The target was peptide deformylase from an unclassified Chloroflexota bacterium.

Target sequence: MAVLTIRTAPDPVLRRKTNRVTKIDTSIKKLIDDMIETMYAAKGVGLAANQVGVSLRLLVMGIPDDEQEGVVNEHIVINPEFVKMGEEATVEEGCLSIPGYRGTLKRAQWVKVKGLDREGKAVRYKAEGLMAQAFQHEIDHLDGILYIDRMKEQGTLETLTELKEGEPVEVAAAV

Starting minibinder sequence: MSPEHLAELREIARRIAPQARDREEMRRLAYRELGRRGLLGEGNAMVLFHLIERFMRERAAAQ

In silico complex, binder last:
């Protein structure tokens, strides 16, 4: 029931490889609830635990339902792993922890992910489109990989201070 | 993402989709609107571009 502080680069917690969750107890379930609250408060689509300073392999997402207008489905995955993925395409990304940057990068258009749910039961996801993109973004965080790393490698990173003339929008680089 | 915030992004996407003639214009309009609303640096870009592209595909399919 708390909104947690979202950590921003260059905070070293964002670069650490996260530890696996070995026991899903009351503290983990509270963390999940706080992460969901934090994601909503930040108007985000996903959040990895290390983004709130906790180096555990745990992510939450709130993904718009493609068939039910106005519906958002919540997903909680503990110890997520990619099983399979394919079909690269160029997509746009931004991140709560890396203000002032945007750009494009190549992402798989579908992924299969396995992990545990909030109750510790095995779950598998076959995700496409936005959800596939979000999975890759959040799992990268859990591996200490930032989307700017991938954009720099691909030569597609843009700073938000490079927004075009005639668009008098001040970028809220400070989060 | 809350349903209220999703509704906001859907409204933006509905307005941009018929205006954008190509991807570069779509990006310019999208980031301008996100900036005006203070929504840069968040997962908002992922969702907004997803919605714009969906509406553009739906418009193209309707011929």
């Amino acid at each position: 029931m708390a909104v947690l502080t979202i950590r921003t680069a260059p905070d070293p917690v964002l670069r650490r490889k996260t530890n696996r969750v070995t026991k899903i107890d009351t503290s983990i379930k509270k963390l999940i609830d706080d992460m969901i609250e934090t994601m909503y408060a930040a108007k985000g689509v996903g959040l990895a635990a290390n983004q709130v300073g906790v180096s555990l392999r745990l992510l939450v997402m709130g993904i718009p339902d493609d068939e039910q207008e106005g519906v958002v489905n919540e997903h909680i995955v503990i110890n997520p792993e990619f099983v399979k993925m394919g079909e690269e395409a160029t997509v746009e990304e931004g991140c709560l922890s890396i203000p002032g940057y945007r750009g494009t990068l190549k992402r798989a258009q579908w992924v299969k992910v396995k992990g545990l749910d909030r109750e510790g039961k095995a779950v598998r996801y076959k995700a496409e489109g936005l959800m596939a993109q979000a999975f890759q973004h959040e799992i990268d965080h859990l591996d200490g990989i930032l989307y700017i790393d991938r954009m720099k490698e691909q030569g597609t990173l843009e700073t938000l201070t490079e927004l075009k003339e005639g668009e008098p929008v001040e970028v809220a680089a400070a989060v | 993402m809350s349903p209220e915030h999703l509704a906001e992004l859907r409204e933006i996407a509905r307005r941009i989709a018929p205006q954008a003639r190509d991807r570069e214009e779509m990006r310019r309009l999208a980031y301008r609107e996100l900036g005006r609303r203070g929504l840069l640096g968040e997962g908002n870009a992922m969702v907004l571009f997803h919605l714009i592209e969906r509406f553009m595909r739906e418009r193209a399919a309707a011929q």

Every structure and binding outcome described here was predicted by computation, and none was measured in an experiment.

## Mutant 1: L40Y/E42F

Both edits lay in the binder loop between helices 2 and 3, where L40 had no stable target contact and E42 rested against the target's L96. Predicted affinity rose, and this mutant became the incumbent.

The binder shifted position. Its Y40 packed against target P99, G100 and L163, while F42 settled among V45, E93, G94, Q133, A134 and H137. Their backbones hydrogen-bonded to those of target C95 and G94, respectively. The rings probably buried more surface, although neither edit could be credited alone.

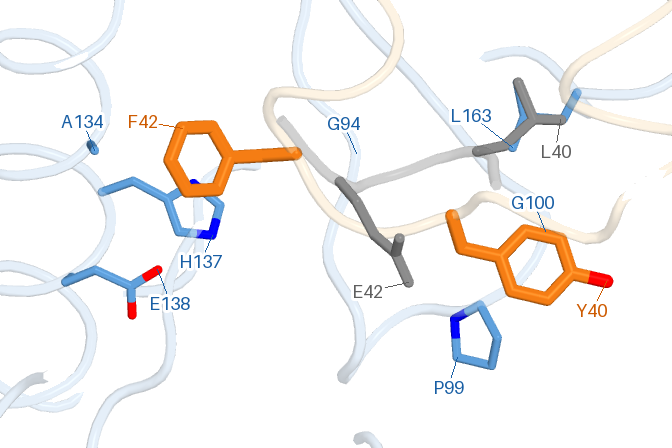
L40Y/E42F near target G94, P99, H137 and L163, with the old binder overlaid on the new pose, old side chains gray, new ones orange and target residues blue. Here and below, any dashes link polar atoms that lie close in one sampled model; the text goes by what most predictions agree on, which may be fewer bonds.

## Mutant 2: Y31E

In binder helix 2, Y31 hydrogen-bonded to target E92 and packed against E92, R102 and L163. With glutamate there, the modelled interaction got weaker.

E31 formed a salt bridge with R102 but also brought negative charge close to E92. A neutral, polar ring seemed better suited to lying between opposite charges.

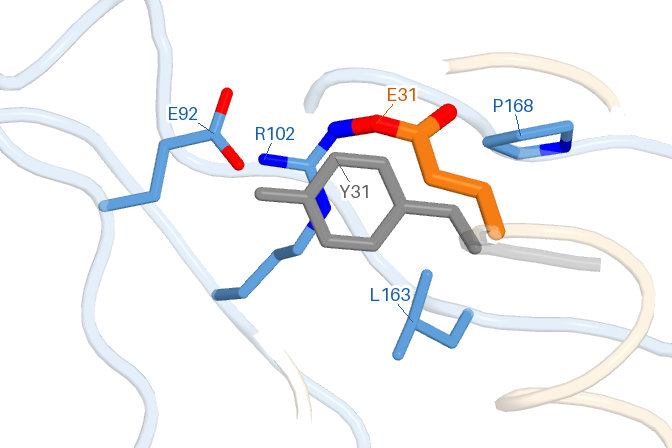
Y31E with target E92, R102, L163 and P168.

## Mutant 3: F49L

F49, in binder helix 3, only grazed target E92. The leucine mutant had lower predicted affinity.

L49 made no lasting target contact. So marginal a loss explained little, and the ring may also have supported the binder's own fold.

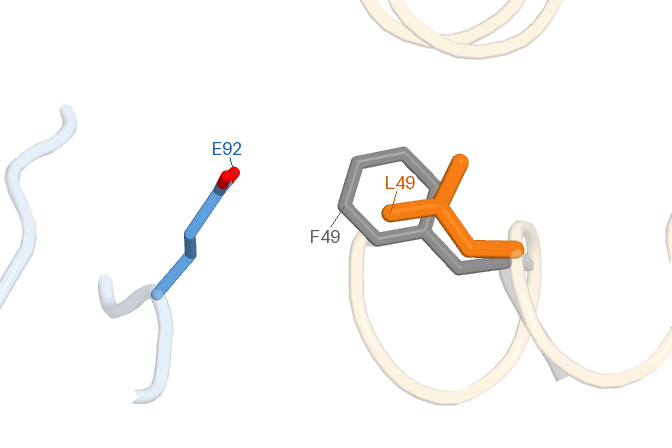
F49L beside target E92.

## Mutant 4: R10Y/F42K

R10, in binder helix 1, formed a salt bridge with target E69, and F42 occupied the site lined by target V45, A134 and H137. Predicted affinity was about the same after both edits, and the incumbent was kept.

In a shifted pose, Y10 still touched E69, and binder R14 took over the salt bridge. K42 packed against target H137 and V175 and paired with E138. New charge pairs may have offset the lost aromatic packing, but the effects of the two edits could not be separated.

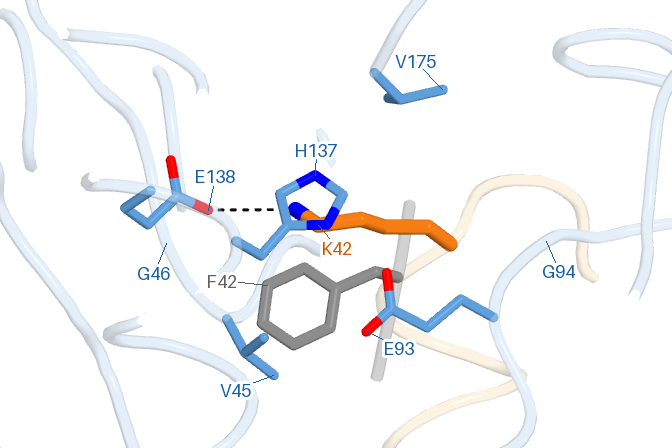
F42K with target V45, G94, H137, E138 and V175.

## Mutant 5: P3D/Y40R

P3, early in binder helix 1, packed against target V72. The binder's Y40 lay against target P99, G100 and L163, with a backbone hydrogen bond to C95. Predicted affinity fell.

The binder moved, leaving D3 against target G70 and R40 with only a backbone hydrogen bond to R102. Binder M1 also lost its backbone bonds to target G44 and G62. Either substitution could have contributed, since each replaced a packing ring with a charged group.

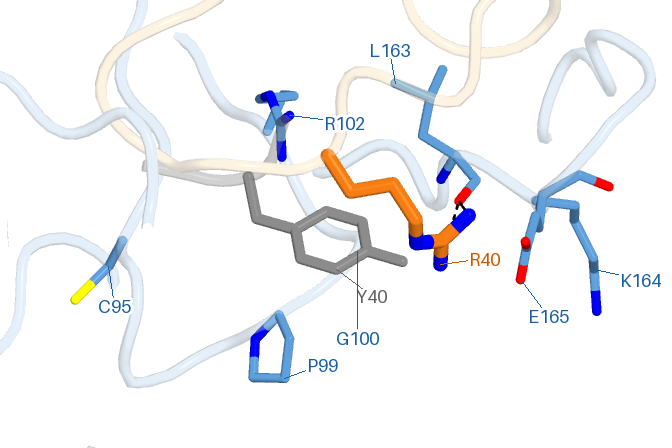
Y40R with target C95, P99, G100, R102 and L163.

## Mutant 6: R14D

Binder R14, in helix 1, made only light contact with target E69. Aspartate at this position weakened the modelled interaction.

D14 had no steady partner on the target. Reversing the charge probably removed a longer-range attraction to this acidic loop.

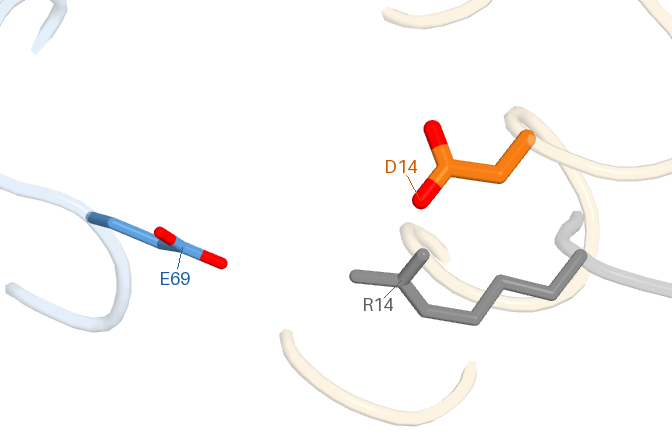
R14D near target E69.

## Mutant 7: E8Y

E8, also in binder helix 1, formed a salt bridge with target K43. Predicted affinity fell sharply with tyrosine in its place.

Y8 found no stable contact, and the binder's N-terminus lost the M1 bond to target G62 and the packing of P3 on target V72. The salt bridge may therefore have helped to position this whole end of the helix.

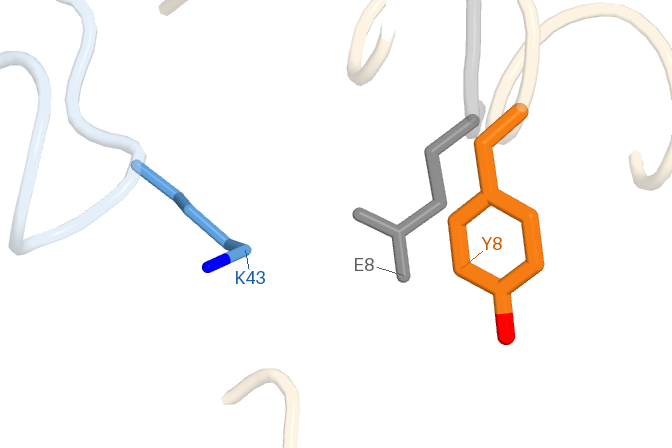
E8Y near target K43.

## Mutant 8: Y31K

This edit put lysine in place of the binder tyrosine that hydrogen-bonded to target E92 and packed against R102 and L163. Predicted affinity was lower than the incumbent's.

K31 made a salt bridge with E92 and touched target P168, but gave up the other packing. As with glutamate, pairing with one of the site's charges apparently could not replace a ring that contacted both.

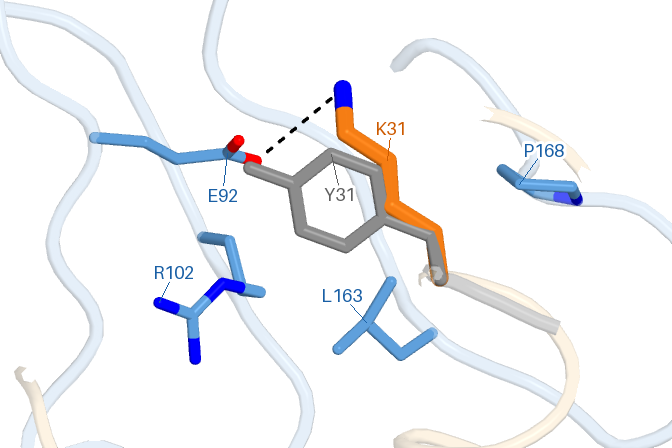
Y31K with target E92, R102, L163 and P168.

## Mutant 9: L34Q

L34, in binder helix 2, just brushed target L163. The modelled interaction was weaker with glutamine.

Q34 hydrogen-bonded to target R102, but the pose changed and the binder's N-terminus lost contacts with target Y40, G62 and V72. The new bond probably did not repay that disturbance.

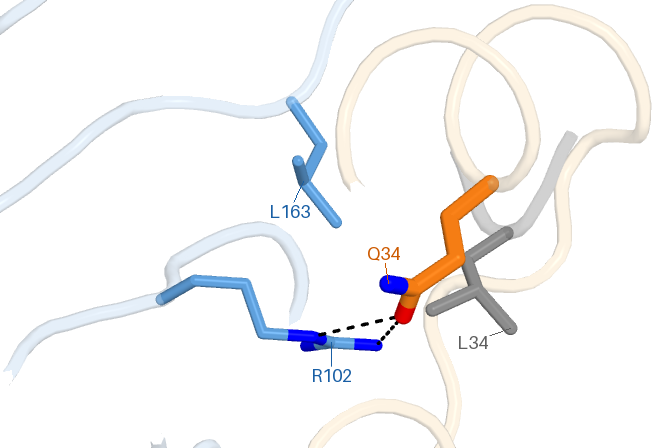
L34Q with target R102 and L163.

## Mutant 10: R32H

From binder helix 2, R32 reached faintly to target L163, K164 and E165. Changing it to histidine lowered predicted affinity.

The shorter H32 had no persistent target contact. Arginine's reach and charge may have helped near E165, though such light contacts offered little explanation.

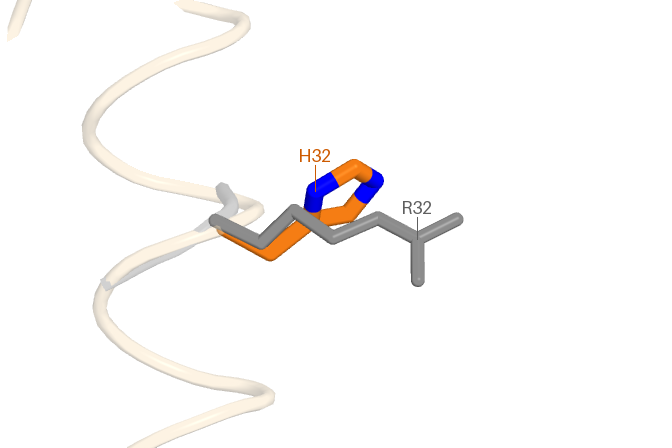
R32H, with the old binder overlaid on the new pose and no target residue near enough to be drawn.

## Mutant 11: Y40H

Histidine replaced the binder's Y40, which packed against target P99, G100 and L163 and shared a backbone hydrogen bond with C95. Predicted affinity fell.

H40 kept the bond and the contacts with P99 and G100 but no longer reached L163. Binder N44 also lost its hydrogen bond to the backbone of target K43. The smaller, more polar ring probably filled the site less well.

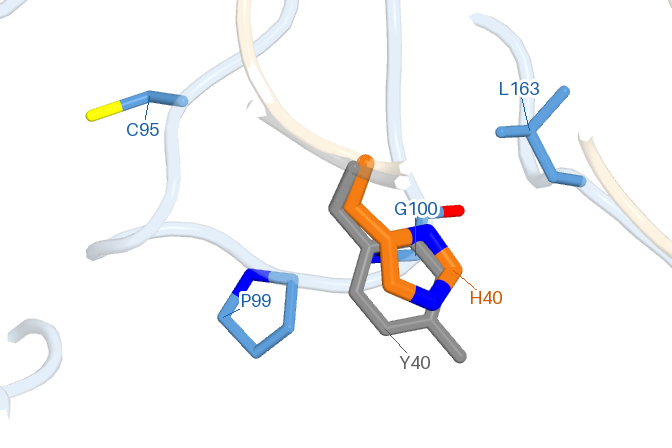
Y40H with target C95, P99, G100 and L163.

## Mutant 12: M1T/R10Y

Binder M1 packed against target P64 and made backbone hydrogen bonds with G44 and G62, while R10 paired with target E69. Together, the edits gave a weaker modelled interaction.

T1 retained only the G44 bond, and Y10 touched E69 without a salt bridge. The pose shifted, breaking the pair between binder E8 and target K43. Because R10Y had appeared in mutant 4 with no net cost, M1T was the likelier cause, but it was never tested alone.

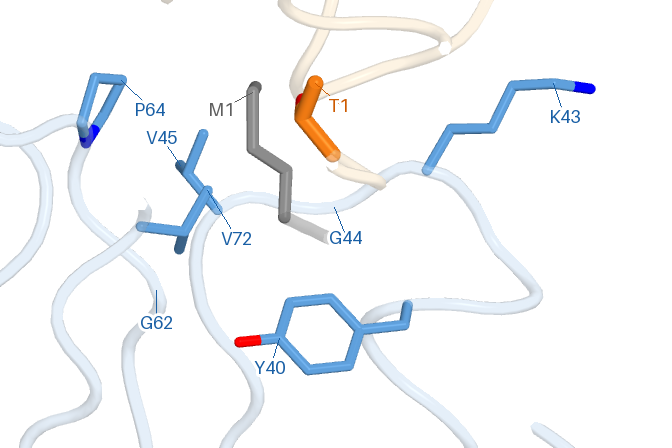
M1T with target K43, G44, G62, P64 and V72.

## Mutant 13: L39F

L39, in the binder loop after helix 2, packed against target K43. Predicted affinity was lower for the phenylalanine mutant.

F39 made only glancing contact with K43. Despite its greater size, it apparently fitted against the lysine less well than leucine had.

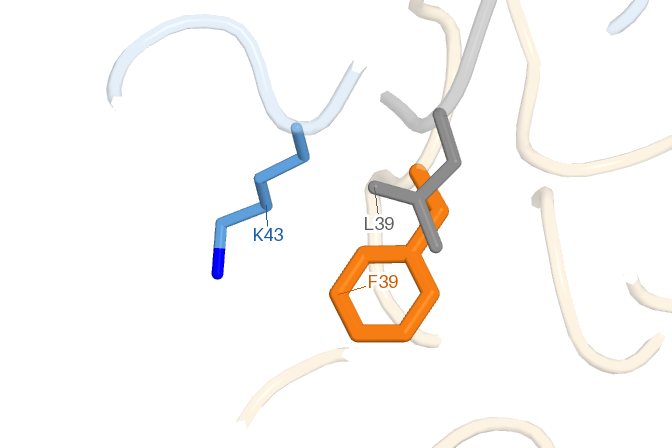
L39F beside target K43.

## Mutant 14: Y40R

Here arginine alone replaced the binder tyrosine that lay along target C95, P99, G100 and L163. The modelled interaction got much weaker.

R40 again made only a backbone hydrogen bond to target R102, and the binder shifted, losing N-terminal contacts with G62 and V72. A flexible, charged chain seemed a poor match for this largely nonpolar patch. The edit was thus costly by itself, though the contacts did not explain why mutant 5 had suffered less.

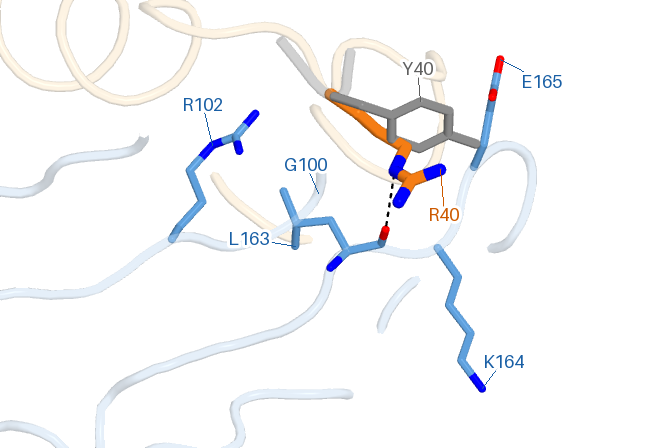
Y40R near target G100, R102 and L163, with the old binder overlaid on the new pose.

## Mutant 15: Y40W

Tryptophan offered a larger ring than the binder's Y40 at the site formed by target C95, P99, G100 and L163. Predicted affinity fell relative to the incumbent.

W40 packed against target L163, K164 and E165, abandoning C95, P99 and G100, and binder N44 lost its bond to target K43. Taken with histidine and arginine, this suggested that the site favored tyrosine's particular size and shape.

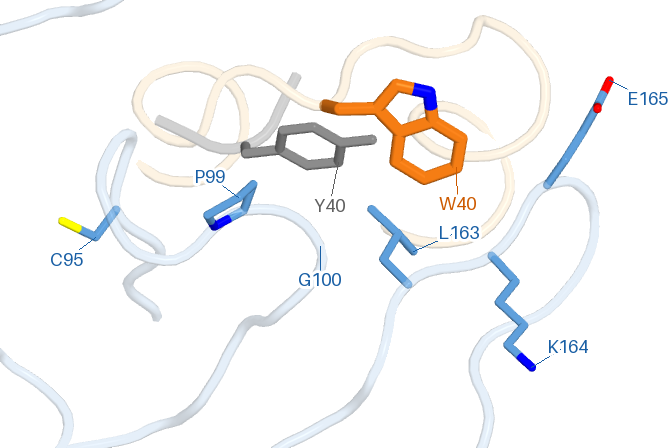
Y40W with target C95, P99, G100, L163, K164 and E165.

## Mutant 16: M46R

In the incumbent, M46 of binder helix 3 packed against target L130. Arginine raised predicted affinity, and M46R was carried forward in the new incumbent.

R46 kept the L130 contact, added packing on target G129 and hydrogen-bonded to Q133, although binder F42 stopped packing on target G94. Arginine's long hydrocarbon stem probably stood in for methionine while its tip reached a polar partner.

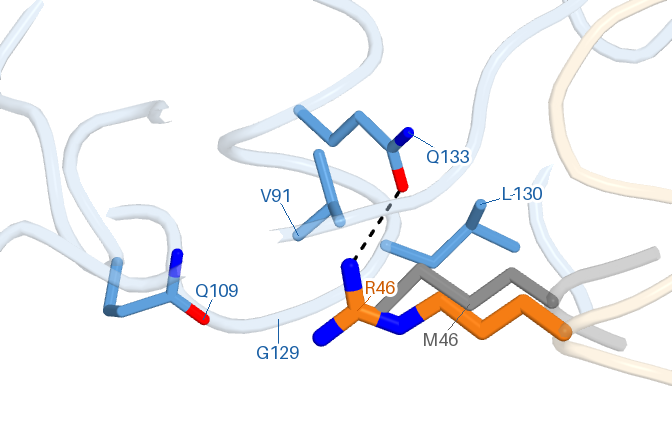
M46R with target G129, L130 and Q133.

## Mutant 17: L39Y

The binder's L39, still packed against target K43, was changed to tyrosine. The modelled interaction got stronger, and this mutant became the incumbent.

Y39 also packed against K43. Elsewhere, binder Y31 gained a hydrogen bond to target R102, F42 reached L130, and the binder's Y40 exchanged its backbone bond to C95 for packing. Since phenylalanine had lowered predicted affinity in the earlier background, the hydroxyl may have mattered, perhaps by suiting a polar setting and reseating the loop. No hydrogen bond from Y39 to the target was seen to support this.

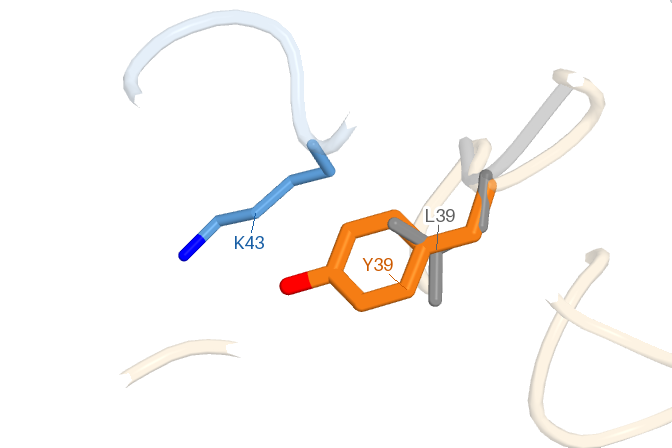
L39Y beside target K43.

## What the predictions favored

The best design carried L39Y/L40Y/E42F/M46R. Its predicted affinity was much higher than that of the starting design, and its interface was modelled with confidence.

Final sequence: MSPEHLAELREIARRIAPQARDREEMRRLAYRELGRRGYYGFGNARVLFHLIERFMRERAAAQ

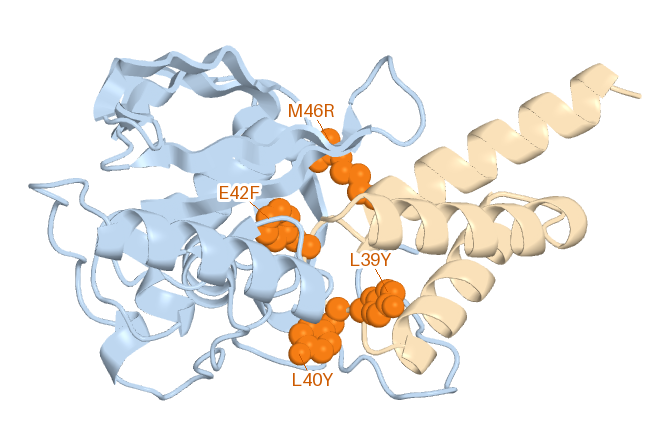
The final complex, with the target pale blue, the binder pale orange and the side chains that differ from the start as orange spheres.

The predictions favored an aromatic loop at the center of the interface. Binder position 40 did best with tyrosine against target C95, L96, P99 and G100. Position 42 held phenylalanine among target V45, L130, A134 and H137, although lysine paired with E138 was tolerated alongside R10Y. Position 39 favored tyrosine against target K43.

Around that loop, the models preferred side chains that combined packing with polar contacts: binder Y31 between target E92 and R102, and R46 along target L130 to Q133. In helix 1, they favored an acid at position 8 for target K43 and positive charge facing E69, with the N-terminus seated against G44, G62, P64 and V72.

The changes to avoid, by these predictions, were above all losing the E8 salt bridge or placing arginine at 40. Histidine or tryptophan at 40, either charge at 31 and phenylalanine at 39 were also disfavored. Even binder R14, R32, L34 and F49, which scarcely touched the target, were better kept than exchanged for the residues tried.